A binder for the YCII-related domain-containing protein of an unclassified Mycobacterium has to cover a chemically mixed surface. The site is mostly helical, with alanine, valine, proline, methionine and tyrosine lying close to acidic and basic side chains. The problem is to bury the nonpolar groups while leaving the charges with partners or with water.

The structures and outcomes here are computed rather than measured, with each change in binding reflecting how a structure prediction model scores that variant's interface.

The target's sequence is: MSSDGEFDFEVMKAQGEAAGVPELYLLIMTPLPVTGSAPAVPAALEVHYAYMHRLVADGKVLAIGPCMGEPSIAGHAPVPPGFGILSVGSREEAEQIARDEPFHAMGWRHNTVMAWTPKFGSLIEVLRDAARPEE

The starting design, a 69-residue minibinder, is: SFEDLARRSIRKLEKLLEKHRDDGEIAAALREFIAALRASVDDELEFIRVYARLLKEFAERFGDVDLSD

This is the structural model for those sequences.
Amino acid sequence: MSSDGEFDFEVMKAQGEAAGVPELYLLIMTPLPVTGSAPAVPAALEVHYAYMHRLVADGKVLAIGPCMGEPSIAGHAPVPPGFGILSVGSREEAEQIARDEPFHAMGWRHNTVMAWTPKFGSLIEVLRDAARPEE
Amino acid sequence: SFEDLARRSIRKLEKLLEKHRDDGEIAAALREFIAALRASVDDELEFIRVYARLLKEFAERFGDVDLSD
Repeated sequence: MSSDGEFDFEVMKAQGEAAGVPELYLLIMTPLPVTGSAPAVPAALEVHYAYMHRLVADGKVLAIGPCMGEPSIAGHAPVPPGFGILSVGSREEAEQIARDEPFHAMGWRHNTVMAWTPKFGSLIEVLRDAARPEE
Repeated sequence: SFEDLARRSIRKLEKLLEKHRDDGEIAAALREFIAALRASVDDELEFIRVYARLLKEFAERFGDVDLSD
């Protein structure tokens, strides 16, 4: 706990590292406003799916999919938000995956990554086995 | 499959080039795009990256030109 009662993020991070809890990376994909003509949706989907299948084949994605229950936002790209769990060797690799993702590259989504330390859950052993040490 | 995607994508642009042969700006851009995709067919991730960029650029420059079937 910090000096003014807030959670001390650096203390929590150090505790996770000391306990040997490895990190995964969350990929968060947020639709962006579209300010002009947009690429054709079928072609854009084909490229996006090809990218996802390649990542799965390379063992870099544990799970990824659209957030279909979220409200659409007028004037934004015709794709839902998305979320995924990356199993890669470094934050730099996770960031490259986020940058190269076709909807991000097309300006339809803004993709961010966050290091994620799974601590609780019924899949915790699977998640920990899939996590890669940060180098 | 990636091979199927690459073939269909290039063929679609070639058909579009034929349709717009007399529009110098569109035809020049399409030739450039086709060349870039062909140059990347041996690297799936590079092809995907190039194609995503080209789809965005094409829409920005030529808005109403239809890439669908």

The binder's third helix makes most of the initial contacts. Its E44, L45, I48, Y51 and L55 lie along the target helix that spans A43 to R54. Binder A52 and K56 meet the target's P102 to M106 region, and binder A59 touches target P39. Salt bridges join binder E44 to target R54 and binder R49 to target D100. From the first helix, binder L5 and R8 both reach target E46.

Each step makes one or more mutations in the template, meaning the best design so far, and is judged against it.

Step 1 is E44->R, and the modelled interface deteriorates. The glutamate packs against target R54 and forms a salt bridge with it, whereas the arginine variant cannot be placed on the target with confidence. Putting one positive charge beside another is a plausible cause.

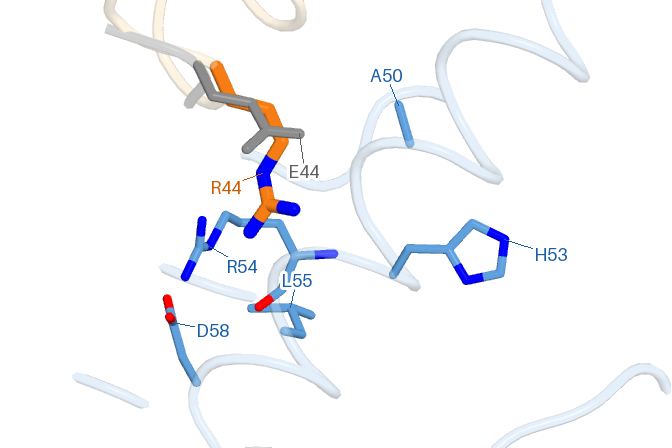
E44->R is overlaid on the template's pose near target R54 and D58, with the old side chain gray, the new one orange and target residues blue. The close-ups each come from a single predicted structure, whose polar contacts are dashed; only those that persist from model to model count as bonds in the text.

Step 2 tries K56->V, which is disfavored by the calculation. The lysine rests on target M106, a reminder that its long carbon chain can serve as a nonpolar surface. With valine the binding mode becomes uncertain, perhaps because a short, branched side chain cannot make the same contact.

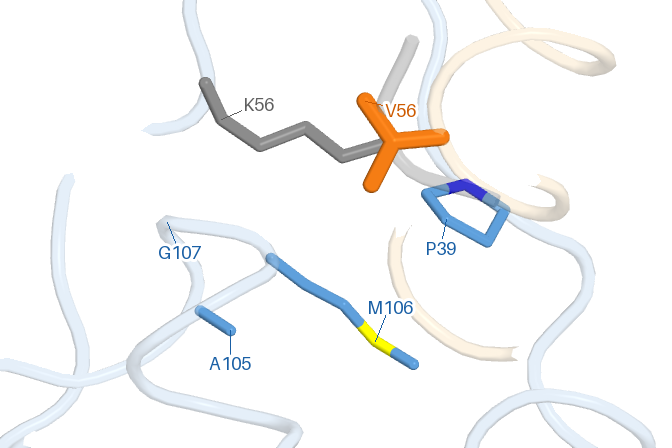
K56->V is shown with target A105 and M106.

In step 3, L45->I has a negative predicted effect. Leucine lies against target Y51 and R54, and its isomer yields no reliable model of the complex. Isoleucine is similarly hydrophobic but branches nearer the backbone, so shape appears to matter here.

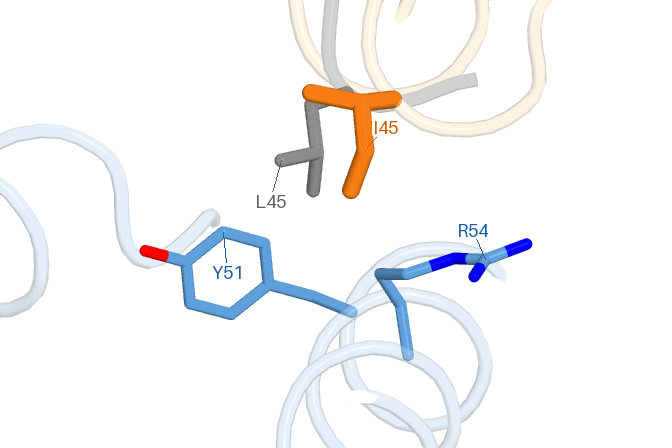
L45->I appears beside target Y51 and R54.

Step 4, A52->G, is inferior by the score. Alanine's methyl group sits against target P102 and M106, and without it the prediction settles on no clear arrangement. Glycine also tends to destabilize helices, so the cost could come from packing, backbone flexibility or both.

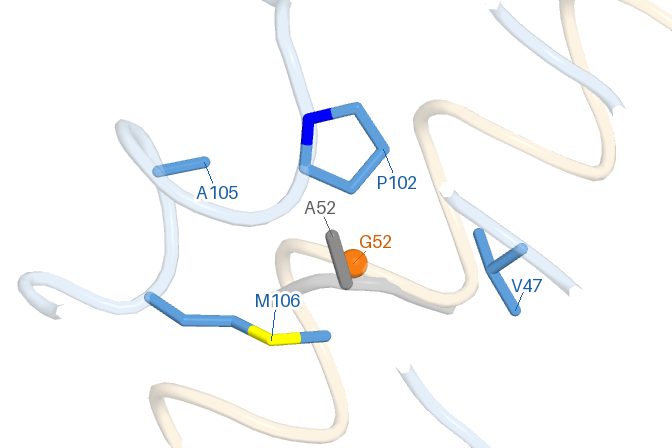
A52->G is drawn with target V47, P102 and M106.

Step 5 makes L5->F, and the modelled interface improves. Leucine reaches only target E46, while phenylalanine keeps that contact and extends over target V47 and A50. The broad ring probably helps by covering small nonpolar side chains that the leucine misses. F5 enters the template.

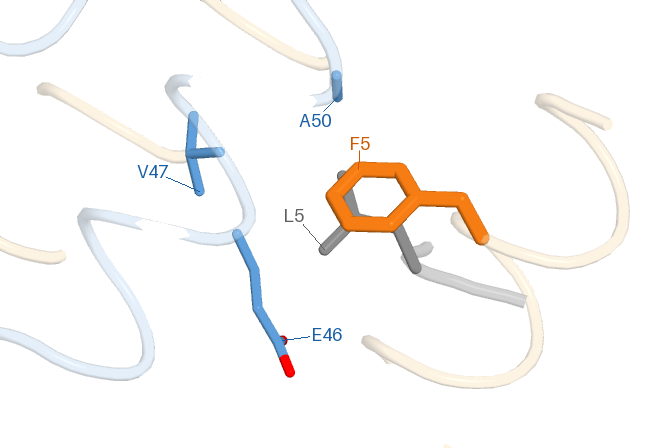
L5->F is seen next to target E46, V47 and A50.

Step 6 combines F5->M with E44->I, a pair expected to reduce affinity sharply. It removes both the ring lying on target E46, V47 and A50 and the salt bridge to target R54, and the resulting complex is too uncertain to interpret. Neither mutation is tested alone, so the loss cannot be divided between them.

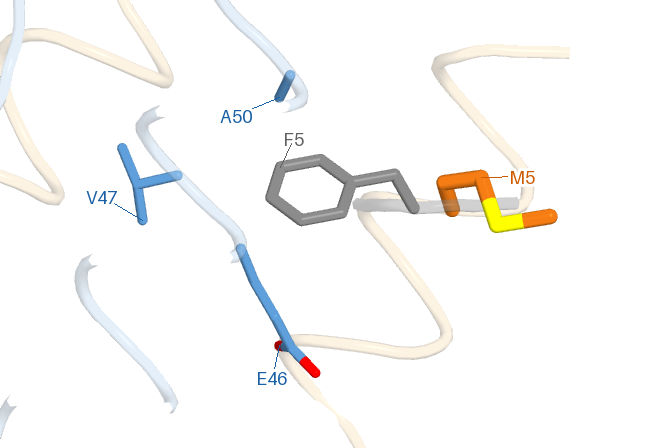
F5->M is superimposed on the template's pose by target E46, V47 and A50.

With K12->R in step 7, the score is essentially unchanged. In the template, this lysine forms a salt bridge with target E46, and arginine does the same. Elsewhere, binder A59 gains contact with target P39 while binder L55 loses target A44. Either positive side chain seems adequate, and the template keeps K12.

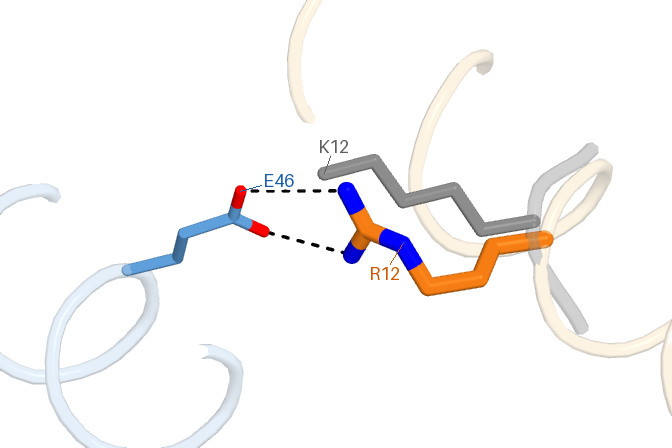
K12->R is shown with target E46.

Step 8 introduces I48->R, and the predicted effect is strongly negative. Isoleucine packs against target A50 and Y51 in the middle of the interface. The arginine variant has no dependable docked structure, probably because a long, charged side chain is a poor substitute in a snug nonpolar spot.

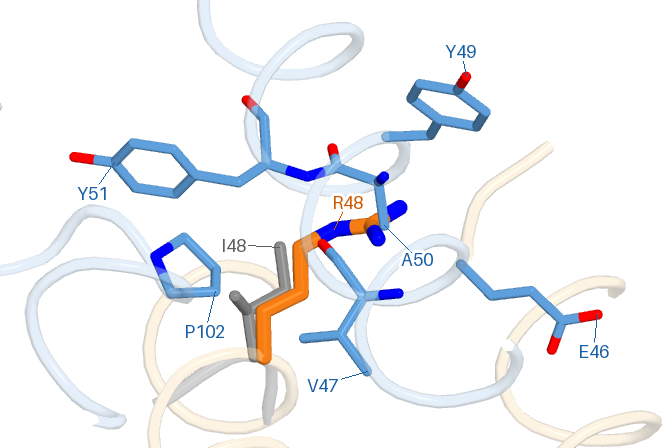
I48->R is overlaid on the template's pose among target V47, A50, Y51 and P102.

Step 9, A59->I, is favored by the calculation. In the current template the alanine makes no consistent contact, whereas isoleucine reaches target A40. A larger hydrophobic side chain apparently closes a gap at this end of the helix. I59 is carried forward along with F5.

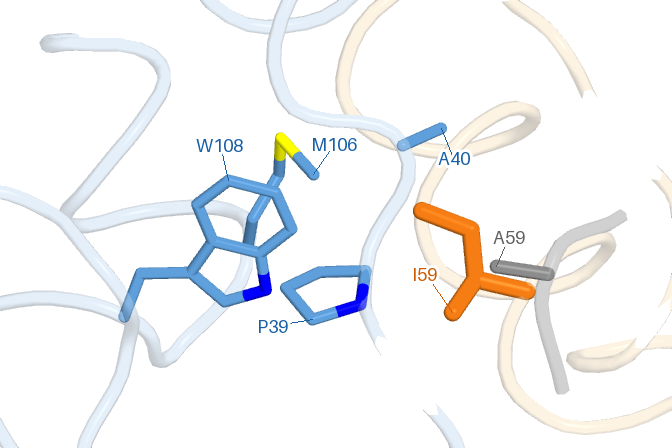
A59->I appears near target P39, A40 and M106.

At step 10, L45->A is expected to reduce affinity. Leucine's packing on target Y51 and R54 disappears, and alanine finds no lasting contact in its place. Taken with the isoleucine result, this suggests that the position needs both reach and a suitable shape.

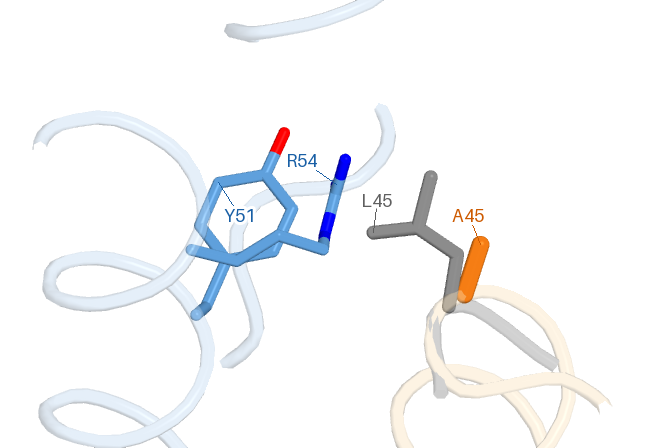
L45->A is drawn beside target Y51 and R54.

Step 11 is I48->G, and the modelled interface deteriorates badly. The side chain that rests on target A50 and Y51 is gone, and the binder's placement becomes doubtful. Glycine would leave a hollow and may loosen the helix. Like arginine, it fails to supply the compact hydrophobic bulk this position seems to need.

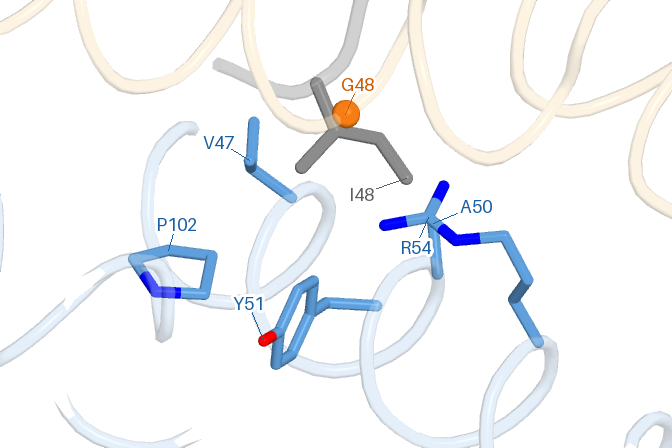
I48->G is seen with target V47, A50 and Y51.

In step 12, K56->F proves far inferior by the score. The lysine's contact with target M106 gives way to a complex that cannot be modelled convincingly. Aromatic rings often pack well on methionine, but both phenylalanine and valine fare worse here. Lysine's flexibility or its water-friendly tip may be what counts.

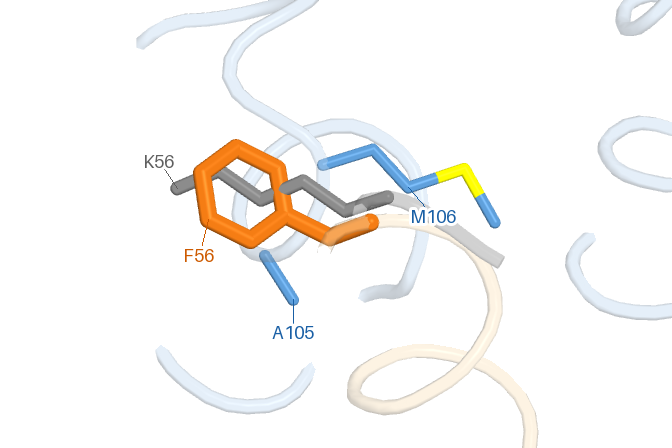
K56->F is shown next to target A105 and M106.

Step 13 repeats I48->R, now with I59 in the template, and it is heavily disfavored by the calculation. Once again, giving up isoleucine's packing on target A50 and Y51 leaves no trustworthy binding mode. The added contact farther along the helix does not appear to compensate.

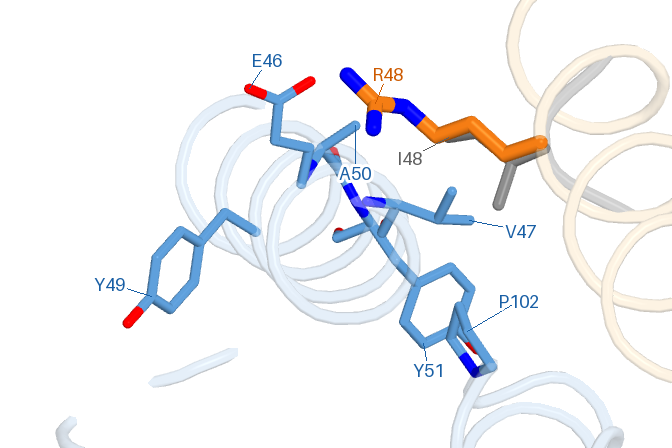
I48->R is laid onto the template's pose near target V47, A50 and Y51.

For L45->N in step 14, the predicted effect is strongly negative. Asparagine trades leucine's packing on target Y51 and R54 for a hydrogen bond to that arginine, and binder R8 loses its salt bridge with target E46. A new hydrogen bond need not be a net gain, since polar groups must shed water to form it. Here it seems a poor exchange for nonpolar contact.

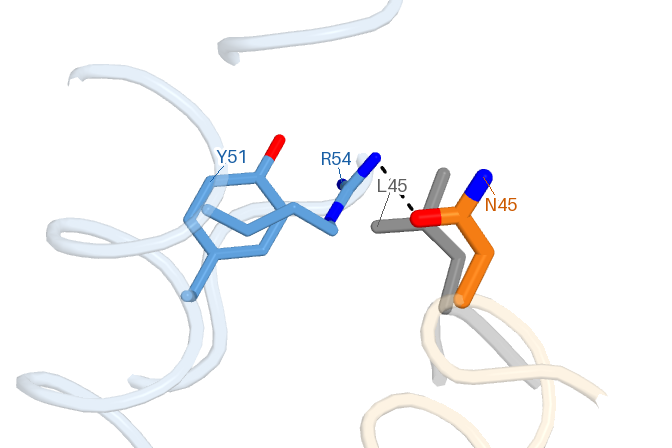
L45->N appears with target Y51 and R54.

Step 15 brings E44->W, which is expected to enhance affinity. Tryptophan gives up the salt bridge to target R54 but still packs against that residue, and it also reaches target Y51 and L55. Its large ring system suits both hydrophobic neighbors and the flat charged group of arginine, which may outweigh the lost ion pair.

Other contacts shift too. Binder L45 leaves target R54 and gains target D100, binder I48 adds target V47, and the salt bridge from binder R8 to target E46 is lost. W44 joins F5 and I59 in the template.

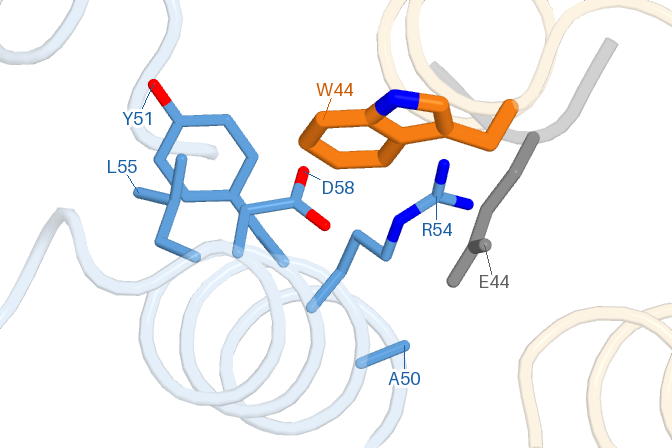
E44->W is drawn with target Y51, R54, L55 and D58.

Step 16 revisits L45->A in this new setting, and the modelled interface deteriorates. Leucine now packs on target Y51 and D100, while alanine holds no stable contact. The losses spread, as binder W44 parts from target L55, binder I48 from target A50 and binder I59 from target A40. L45 may therefore help seat the whole helix.

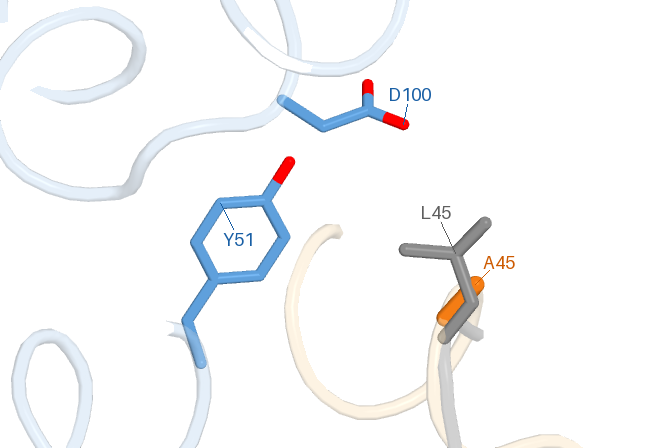
L45->A is seen beside target Y51 and D100.

Step 17, A29->K, has a neutral predicted effect. The position is on the binder's second helix, and neither side chain engages the target consistently, which probably explains the tolerance. The template retains A29.

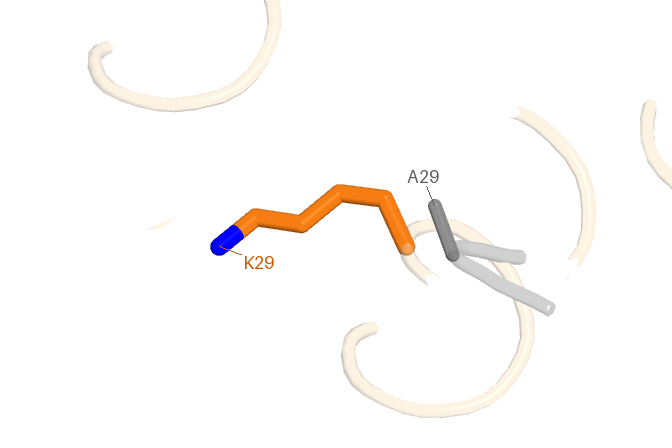
A29->K is shown with no target residue near enough to draw.

Step 18 pairs K15->R with V65->F, and the variant is superior by the score. Position 15, on the binder's first helix, has no persistent target contact before or after. In the binder's terminal loop, V65 has none either, and F65 only grazes target P39. These contacts do not explain the gain, and neither mutation can be credited separately. Both pass into the template.

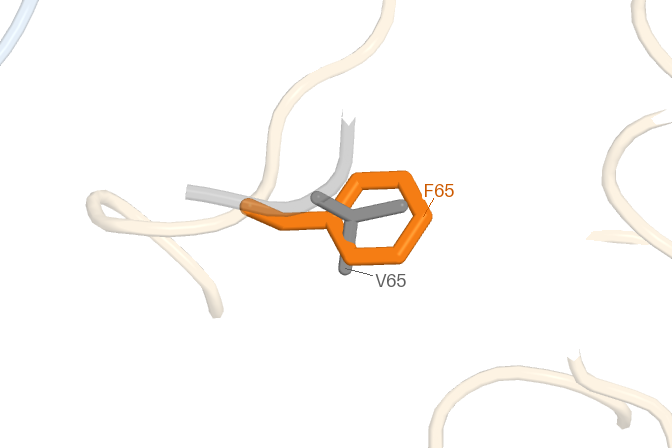
V65->F is pictured with no target residue within drawing range.

Step 19 tests F5->Y, which is expected to reduce affinity greatly. Phenylalanine covers target E46, V47 and A50, but tyrosine keeps only A50. The sole chemical difference is a hydroxyl group, whose bulk or need for a hydrogen-bond partner may displace the ring. The template keeps F5.

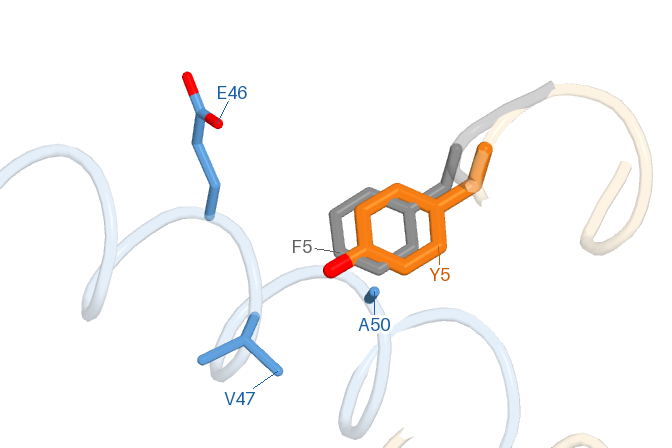
F5->Y appears with target E46, V47 and A50.

The best design overall is the template from step 18, which carries L5->F, K15->R, E44->W, A59->I and V65->F. It is far superior to the starting design by the score, and its interface is predicted with confidence.

Its sequence is: SFEDFARRSIRKLERLLEKHRDDGEIAAALREFIAALRASVDDWLEFIRVYARLLKEFIERFGDFDLSD

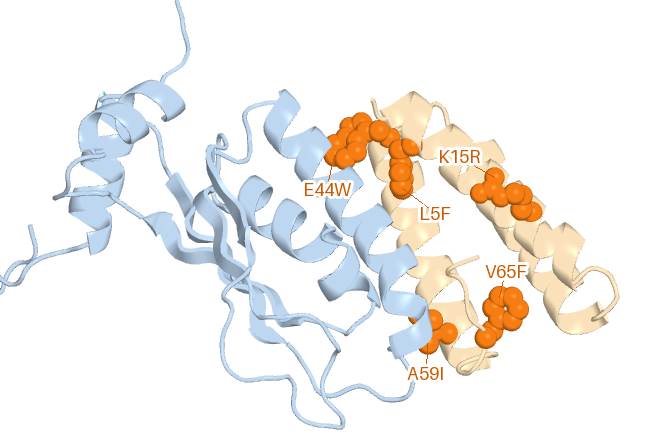
The final complex is shown with the target pale blue, the binder pale orange and the side chains that differ from the start as orange spheres.

For this target, the predictions favor close hydrophobic packing around a central binder helix. Binder position 48 does best with isoleucine, which ends up against target V47, A50, Y51 and P102. Position 45 prefers leucine to isoleucine, alanine or asparagine, and position 52 prefers alanine to glycine against target P102. Binder Y51 on target V47 and binder L55 on target A43, A44 and M106 complete this surface, though neither is varied.

Around that core, the calculation rewards larger nonpolar side chains at particular places: phenylalanine at binder position 5 over target E46, V47 and A50, tryptophan at 44 against target Y51, R54 and L55, and isoleucine at 59 on target A40. Position 56 favors lysine beside target M106. Lysine or arginine at 12 can pair with target E46, and the untested binder R49 keeps its salt bridge with target D100. R15 and F65 are favored as a pair, for unclear reasons.

The predictions argue against arginine at binder position 44 or 48, glycine at 48 or 52, a shortened or polar side chain at 45, valine or phenylalanine at 56, and tyrosine at 5. Added hydrophobic bulk appears to help where its shape fits the target's surface.